# Substitutions in a minibinder against a Paenibacillus serine/threonine protein kinase

The starting design was a 66-residue, three-helix minibinder that lay against a Paenibacillus serine/threonine protein kinase, making much of its contact through the loop between helices 2 and 3.

Target sequence: MKEYRLPEHAVKIGSGQQGTVYRIAADRCVKLYAKARYAELECEAYCRAEGSPILPDLYEAGADYIIMEYLDGETMQSRLRRTGRLTREDAAQILDTLDEMKKRKFARIDIALFHLFFYRGGKMKIIDLVHAYSQYCAVPIVLTEGLRRMNLLESFLEHVEALDSKRLRDWDELIKRSG

Starting binder: DDVEEIKELAEKLAKENPGIKPYDLYMKTIDEFEKENPNFPAPDFNSTEDAEDIDNHIVEYLRKHQ

A model of the two together, with the target as the first chain:
Amino acid sequence: MKEYRLPEHAVKIGSGQQGTVYRIAADRCVKLYAKARYAELECEAYCRAEGSPILPDLYEAGADYIIMEYLDGETMQSRLRRTGRLTREDAAQILDTLDEMKKRKFARIDIALFHLFFYRGGKMKIIDLVHAYSQYCAVPIVLTEGLRRMNLLESFLEHVEALDSKRLRDWDELIKRSG
Amino acid sequence: DDVEEIKELAEKLAKENPGIKPYDLYMKTIDEFEKENPNFPAPDFNSTEDAEDIDNHIVEYLRKHQ
């Protein structure tokens, strides 16, 4: 297996526990994993959810790296910080994303607001699939904690009640069973 | 790495803002980091583990120093 070699023009765009991400072209980035296990988990997630409209394109995968579509759109977190409000349409897009994760049989039905990207055509895309099939989570805890920090959780829950009133009851029951 | 830089920035901002609550410090820290790092948040950067690590650091720091 060849090791990935960064081009000279690569720009580091983030680093953390999973590894380091570099932008290598206008539409491409490479994720260099801190552990081969992370690469294995994320590559498997791309394979299992292949064809989903919420996934970035995956161009290449190696033992300890992937090359994928660079998403340069605004994140939901950035949108909400800029506007200070969460609309019914924003809530609907979040729910549609969670529903697509369910359709693709994700074990983890949750997403951070900074991993949820606006995309062309009124679509959303997500990143960070390392735990998509390896951690169980039926209630979007990371999502709701992010909204609480921004004082938008109540607004979100009101919209969810209007859009899918059963969803809140289901989440509440799952929280009570896990707590 | 960026997580450690964010933690250091959070400690600096806590010292500059006595009595700041954990939630406000977290958001203030992210806002300040983004000004200095225009690619943040980037794809696959702040994993949920990293965000939790930062949040826990802030809570613990404020508990010890307030």

This loop reached from target Ile13 and Val21 across to Phe114 and His115. On the binder's helices, Asp2, Asp31 and Asp55 formed salt bridges with target Lys12, Arg81 and Arg149, respectively. All structures and effects on binding were computed rather than measured, with each outcome reflecting a structure prediction model's assessment of the interface. Each candidate was built on and compared with the reference, the best design up to that point.

## N46F and D50S

Binder Asn46 touched target Phe114 and His115, while binder Asp50, in helix 3, hydrogen-bonded to the backbone of target Gln17. With N46F and D50S, the candidate was less likely to bind, by the model. It could not be placed reliably on the kinase, so no contacts were available to explain the result.

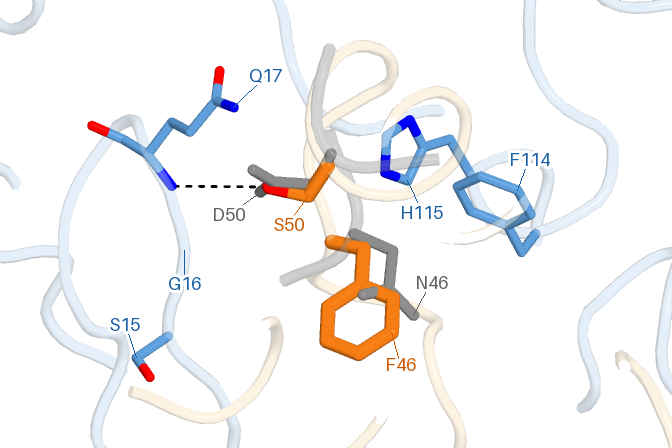
N46F and D50S near target Gln17, Phe114 and His115, with old side chains gray, new ones orange and target residues blue. Only one of the repeated predictions is pictured each time, with dashes for its possible hydrogen bonds; some don't hold up in repeat predictions, and the text doesn't count them.

## F45W and S47N

In the binder's loop, F45W enlarged a ring resting on target Gly14 and Ser15, and S47N replaced a serine that grazed target Gln18, His115 and Asp128. The model rated binding less likely and gave no dependable pose. The larger side chains may have crowded the loop.

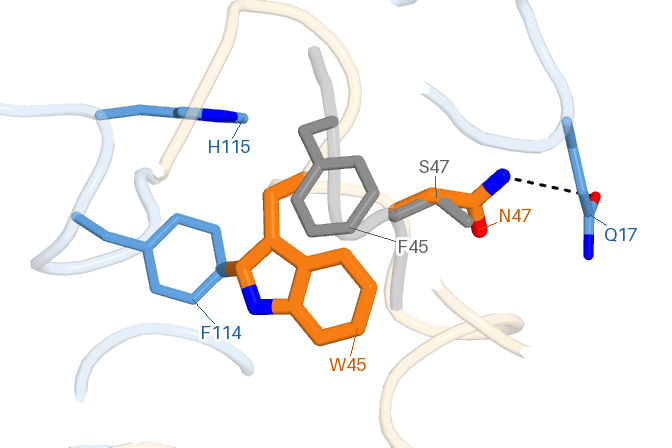
F45W and S47N near target Gln17, Phe114 and His115, with the old binder laid onto the new pose.

## Y23V and D50F

Y23V shortened a helix 2 residue lying against target Arg149 and Asn151, and D50F removed the carboxylate beside target Gly16 and Gln17. This candidate was predicted to be less likely to bind, so the starting design remained the reference. Its placement was uncertain, leaving the cause unresolved.

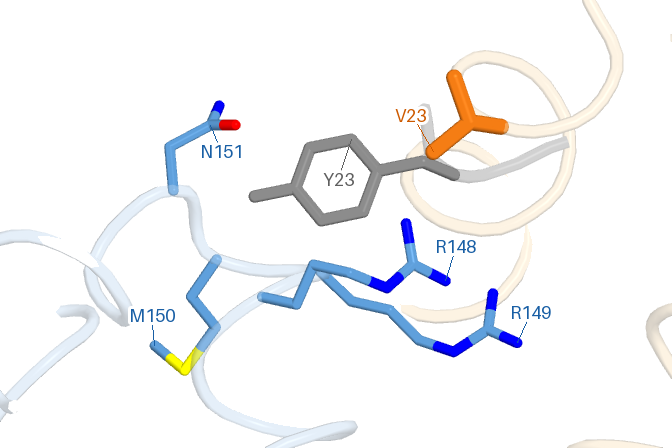
Y23V beside target Arg148, Arg149, Met150 and Asn151.

## P41R and D44Q

P41R replaced a loop proline that only brushed target Thr75. D44Q neutralized an aspartate that paired with target Lys31 but also lay near the target's acidic Glu42 and Asp128. By the model, the candidate was far more likely to bind, and it became the reference.

The binder shifted. Its Arg41 formed a backbone-to-backbone hydrogen bond with target Ile13 and also bonded to Tyr70. Binder Gln44 lay against those same residues and bonded to the backbone of target Leu71. Relief of charge repulsion and the new hydrogen bonds plausibly outweighed the lost salt bridge between binder Glu34 and target Arg81.

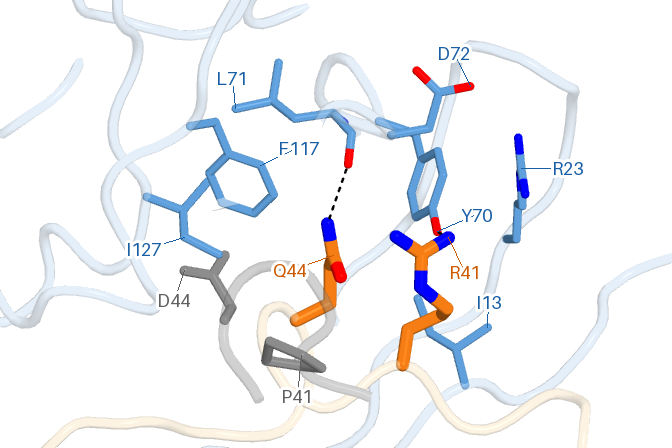
P41R and D44Q with target Ile13, Arg23, Tyr70 and Leu71.

## E52I and D53R

E52I and D53R removed acids from binder helix 3, where Glu52 had no consistent partner and Asp53 skimmed target Gln17. The modelled likelihood of binding was essentially unchanged, and neither substitution was kept. The new side chains engaged the target no more than the old ones, which probably explained the tolerance.

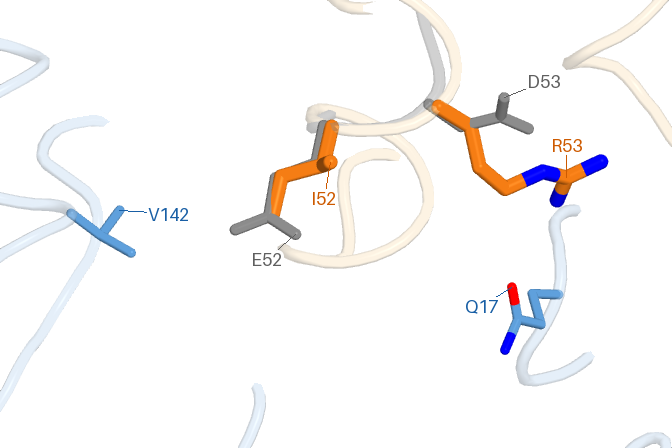
E52I and D53R with target Gln17 and Val142.

## P43Q and D50S

P43Q replaced a loop proline that sat on target Thr75 and Phe117 and bonded through its backbone to His115. D50S shortened the aspartate bonded to target Gln17. The model judged this candidate far less likely to bind.

Binder Gln43 kept the packing but lost the backbone bond, while Ser50 retained only the bond to the backbone of target Gln17. A more flexible loop, a looser hold by helix 3, or both could have been responsible.

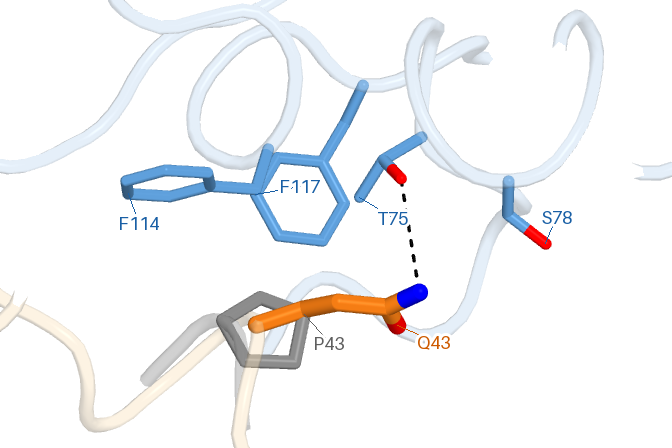
P43Q among target Thr75, Ser78, Phe114 and Phe117.

## Q44W and N46H

Q44W replaced the loop glutamine beside target Ile13, Tyr70 and Leu71, and N46H replaced the asparagine at target Phe114 and His115. Binding became more likely in the model, and both substitutions were carried forward.

Binder Trp44 occupied a largely hydrophobic pocket lined by target Ile13, Val21, Cys29, Met68, Tyr70, Leu71, Phe117 and Ile127, whereas His46 in the binder repeated its predecessor's contacts. Burial of the broad indole ring was a plausible reason, although the substitutions were not tested separately.

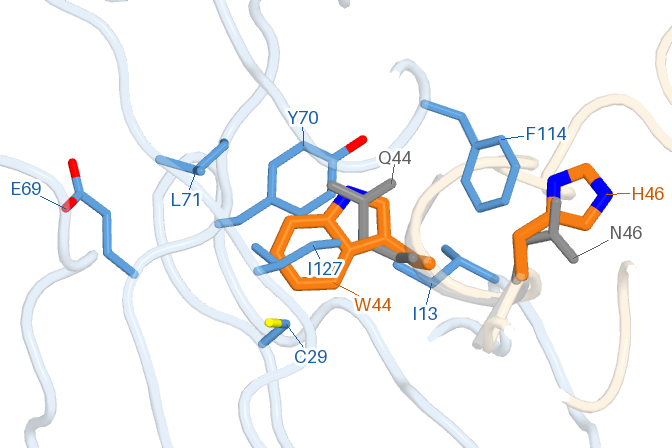
Q44W and N46H with target Ile13, Cys29, Tyr70, Leu71, Phe114 and Ile127.

## D2L and Y23D

D2L removed the helix 1 acid that paired with target Lys12 and hydrogen-bonded to Ser15. Y23D removed the ring lying on target Arg149 and Met150. The resulting candidate was far less likely to bind, by the model.

Binder Leu2 touched target Ser15 without any polar bonds. Binder Asp23 gained salt bridges to target Arg148 and Arg149 but approached the acidic Glu145. The new charge pairs apparently could not repay the lost bonds and aromatic packing.

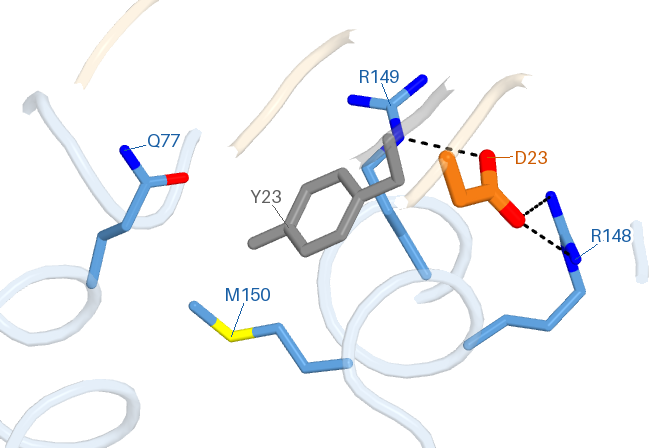
Y23D near target Gln77, Arg148, Arg149 and Met150.

## W44Y and D53E

W44Y put a smaller ring in place of the pocket-filling tryptophan, and D53E lengthened a helix 3 residue with no stable target contact. The model found this candidate about as likely to bind as the reference, which was retained.

Binder Tyr44 lost touch with target Cys29 but hydrogen-bonded to the Leu71 backbone, and binder Glu53 bonded to target Gln17. These polar contacts may have offset the reduced packing.

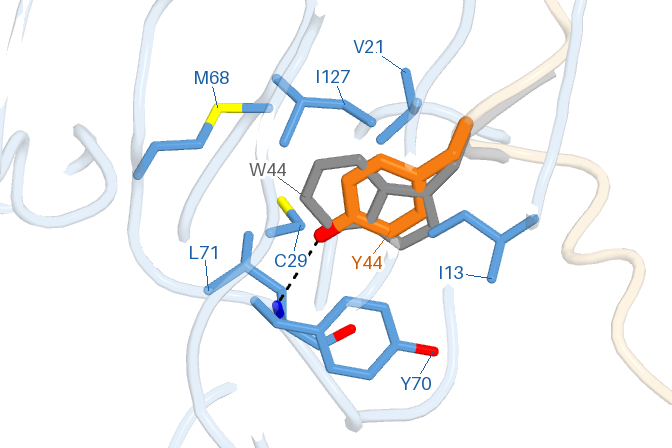
W44Y among target Ile13, Val21, Cys29, Met68, Tyr70 and Leu71.

## H46L and D55Y

H46L replaced the loop histidine touching target Phe114 and His115, while D55Y removed a helix 3 salt bridge to target Arg149. The candidate was more likely to bind, according to the model, and became the reference.

Binder Leu46 kept the backbone bond to target His115, and binder Tyr55 lay against target Arg149. Elsewhere, binder Phe40 gained contact with target Lys12 and Ile13, and binder Pro43 with target Phe114. Aromatic packing on the arginine or a better-seated loop may have helped.

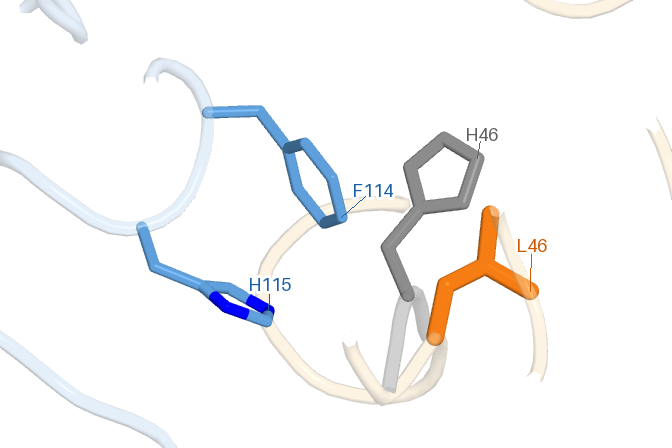
H46L beside target Phe114 and His115.

## W44A and A51M

W44A cut the side chain in the hydrophobic pocket down to a methyl group, and A51M enlarged a helix 3 residue touching target Phe114. By the model, the pair made binding less likely.

Binder Ala44 reached only target His115 and Phe117, and neighboring loop contacts rearranged. Binder Met51 found no new partner. Loss of pocket packing was a likely cost, though the methionine could also have contributed.

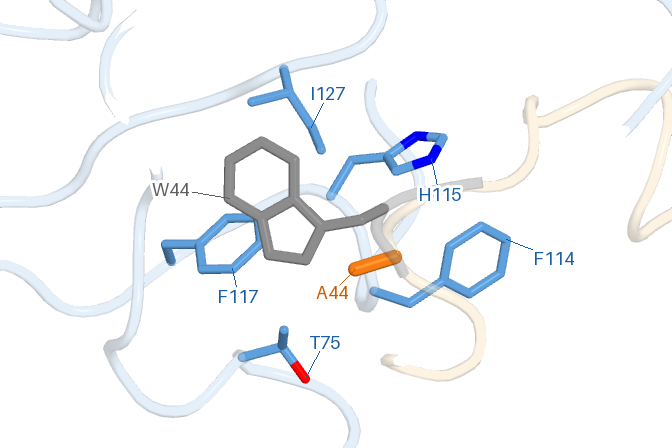
W44A near target Phe114, His115, Phe117 and Ile127, with the old binder laid onto the new pose.

## R41T and L46V

R41T shortened the loop arginine bonded to target Ile13 and Tyr70, and L46V altered the residue bonded to target His115. This candidate was computed to be less likely to bind.

Both new residues preserved their backbone hydrogen bonds, but the bond to target Tyr70 disappeared, and binder Phe40 left target Lys12 and Ile13. Threonine and valine both branch close to the backbone and may have suited this loop's shape less well.

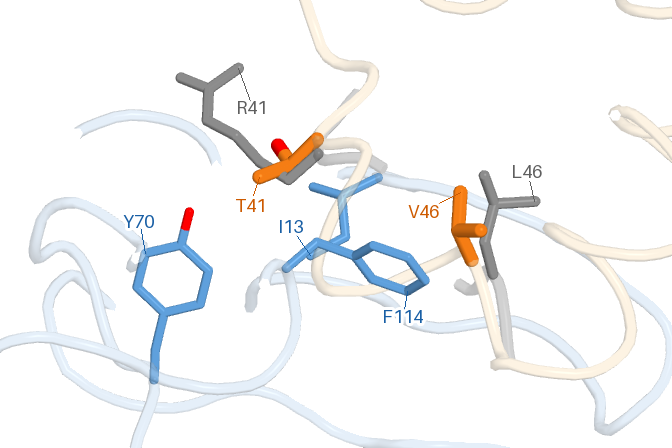
R41T and L46V with target Ile13, Tyr70 and Phe114.

## P43G and F45Y

P43G removed the proline ring resting on target Thr75, Phe114 and Phe117, and F45Y added a hydroxyl to the ring over target Gly14 and Ser15. The model rated the candidate less likely to bind than the reference.

Binder Gly43 made only glancing contact and lost the bond to target His115, while binder Tyr45 extended to target Ile13 and Val21. That added contact seemingly failed to compensate for the proline's packing and rigidity.

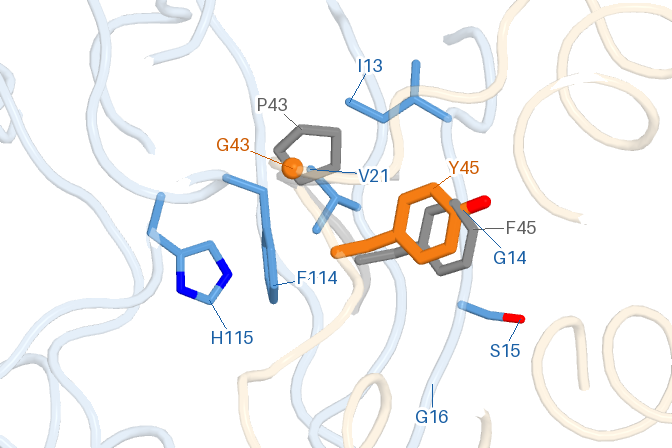
P43G and F45Y with target Ile13, Gly14, Ser15, Val21, Phe114 and His115.

## D2E and W44Y

D2E lengthened the acid engaging target Lys12 and Ser15, and W44Y again replaced the tryptophan in the pocket. Binding was less likely, by the model.

Binder Glu2 kept the salt bridge but no longer bonded to the backbone of target Ser15. Binder Tyr44 missed target Val21, Cys29 and Met68. Because tyrosine had been tolerated earlier, the longer acid was a reasonable suspect, but the reference differed and the pocket was less fully contacted here.

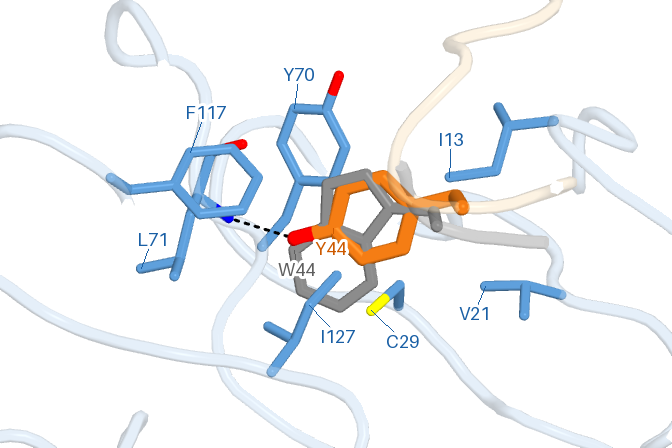
W44Y among target Ile13, Val21, Cys29, Tyr70, Phe117 and Ile127.

## W44Y and F45I

The pocket substitution W44Y was paired with F45I, which replaced the ring lying on target Gly14 and Ser15. The predicted likelihood of binding stayed about the same, and the reference stood.

Binder Tyr44 hydrogen-bonded to the backbones of target Glu69 and Leu71, and binder Ile45 added contacts with target Ile13 and Val21. These gains may have balanced the smaller ring and the loss of the salt bridge from binder Asp2 to target Lys12.

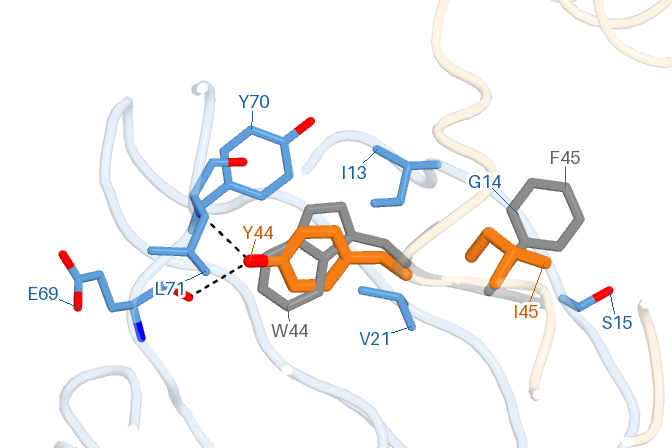
W44Y and F45I with target Ile13, Val21, Glu69, Tyr70 and Leu71.

## P41R, D44W, N46L and D55Y combined

The best design of the series carried P41R, D44W (by way of glutamine), N46L (by way of histidine) and D55Y. By the model, it was far more likely to bind than the starting design, and its interface was predicted with confidence.

Final binder: DDVEEIKELAEKLAKENPGIKPYDLYMKTIDEFEKENPNFRAPWFLSTEDAEDIYNHIVEYLRKHQ

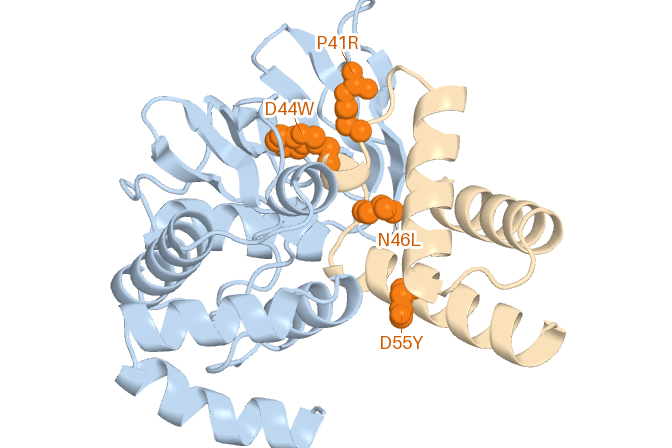
The whole final complex, with the target pale blue, the binder pale orange and side chains that differ from the start as orange spheres.

## What the predictions favored

Because substitutions came in pairs, preferences at single positions remained inferences. The predictions favored a loop anchored by a large aromatic at binder position 44, in the pocket around target Ile13, Tyr70 and Ile127. Tryptophan served there, and tyrosine kept pace in some pairings. Around it, the favored binder loop had arginine at 41 to reach target Tyr70, a rigid proline at 43, a hydrophobic phenylalanine or isoleucine at 45, and leucine at 46 with its backbone bonded to target His115.

On the binder's helices, the model favored short acids at 2 and 50, bonded to the backbones of target Ser15 and Gln17, and tyrosines at 23 and 55 against target Arg149. Binder positions 52 and 53 tolerated change when tested.

Candidates fared worse with aspartate or alanine at binder position 44, tryptophan at 45, or short branched residues at 41 and 46, and whenever binder Asp2, Tyr23, Pro43 or Asp50 was replaced. Overall, the predictions favored a filled pocket and intact backbone hydrogen bonds, and argued against giving up aromatic packing for extra salt bridges.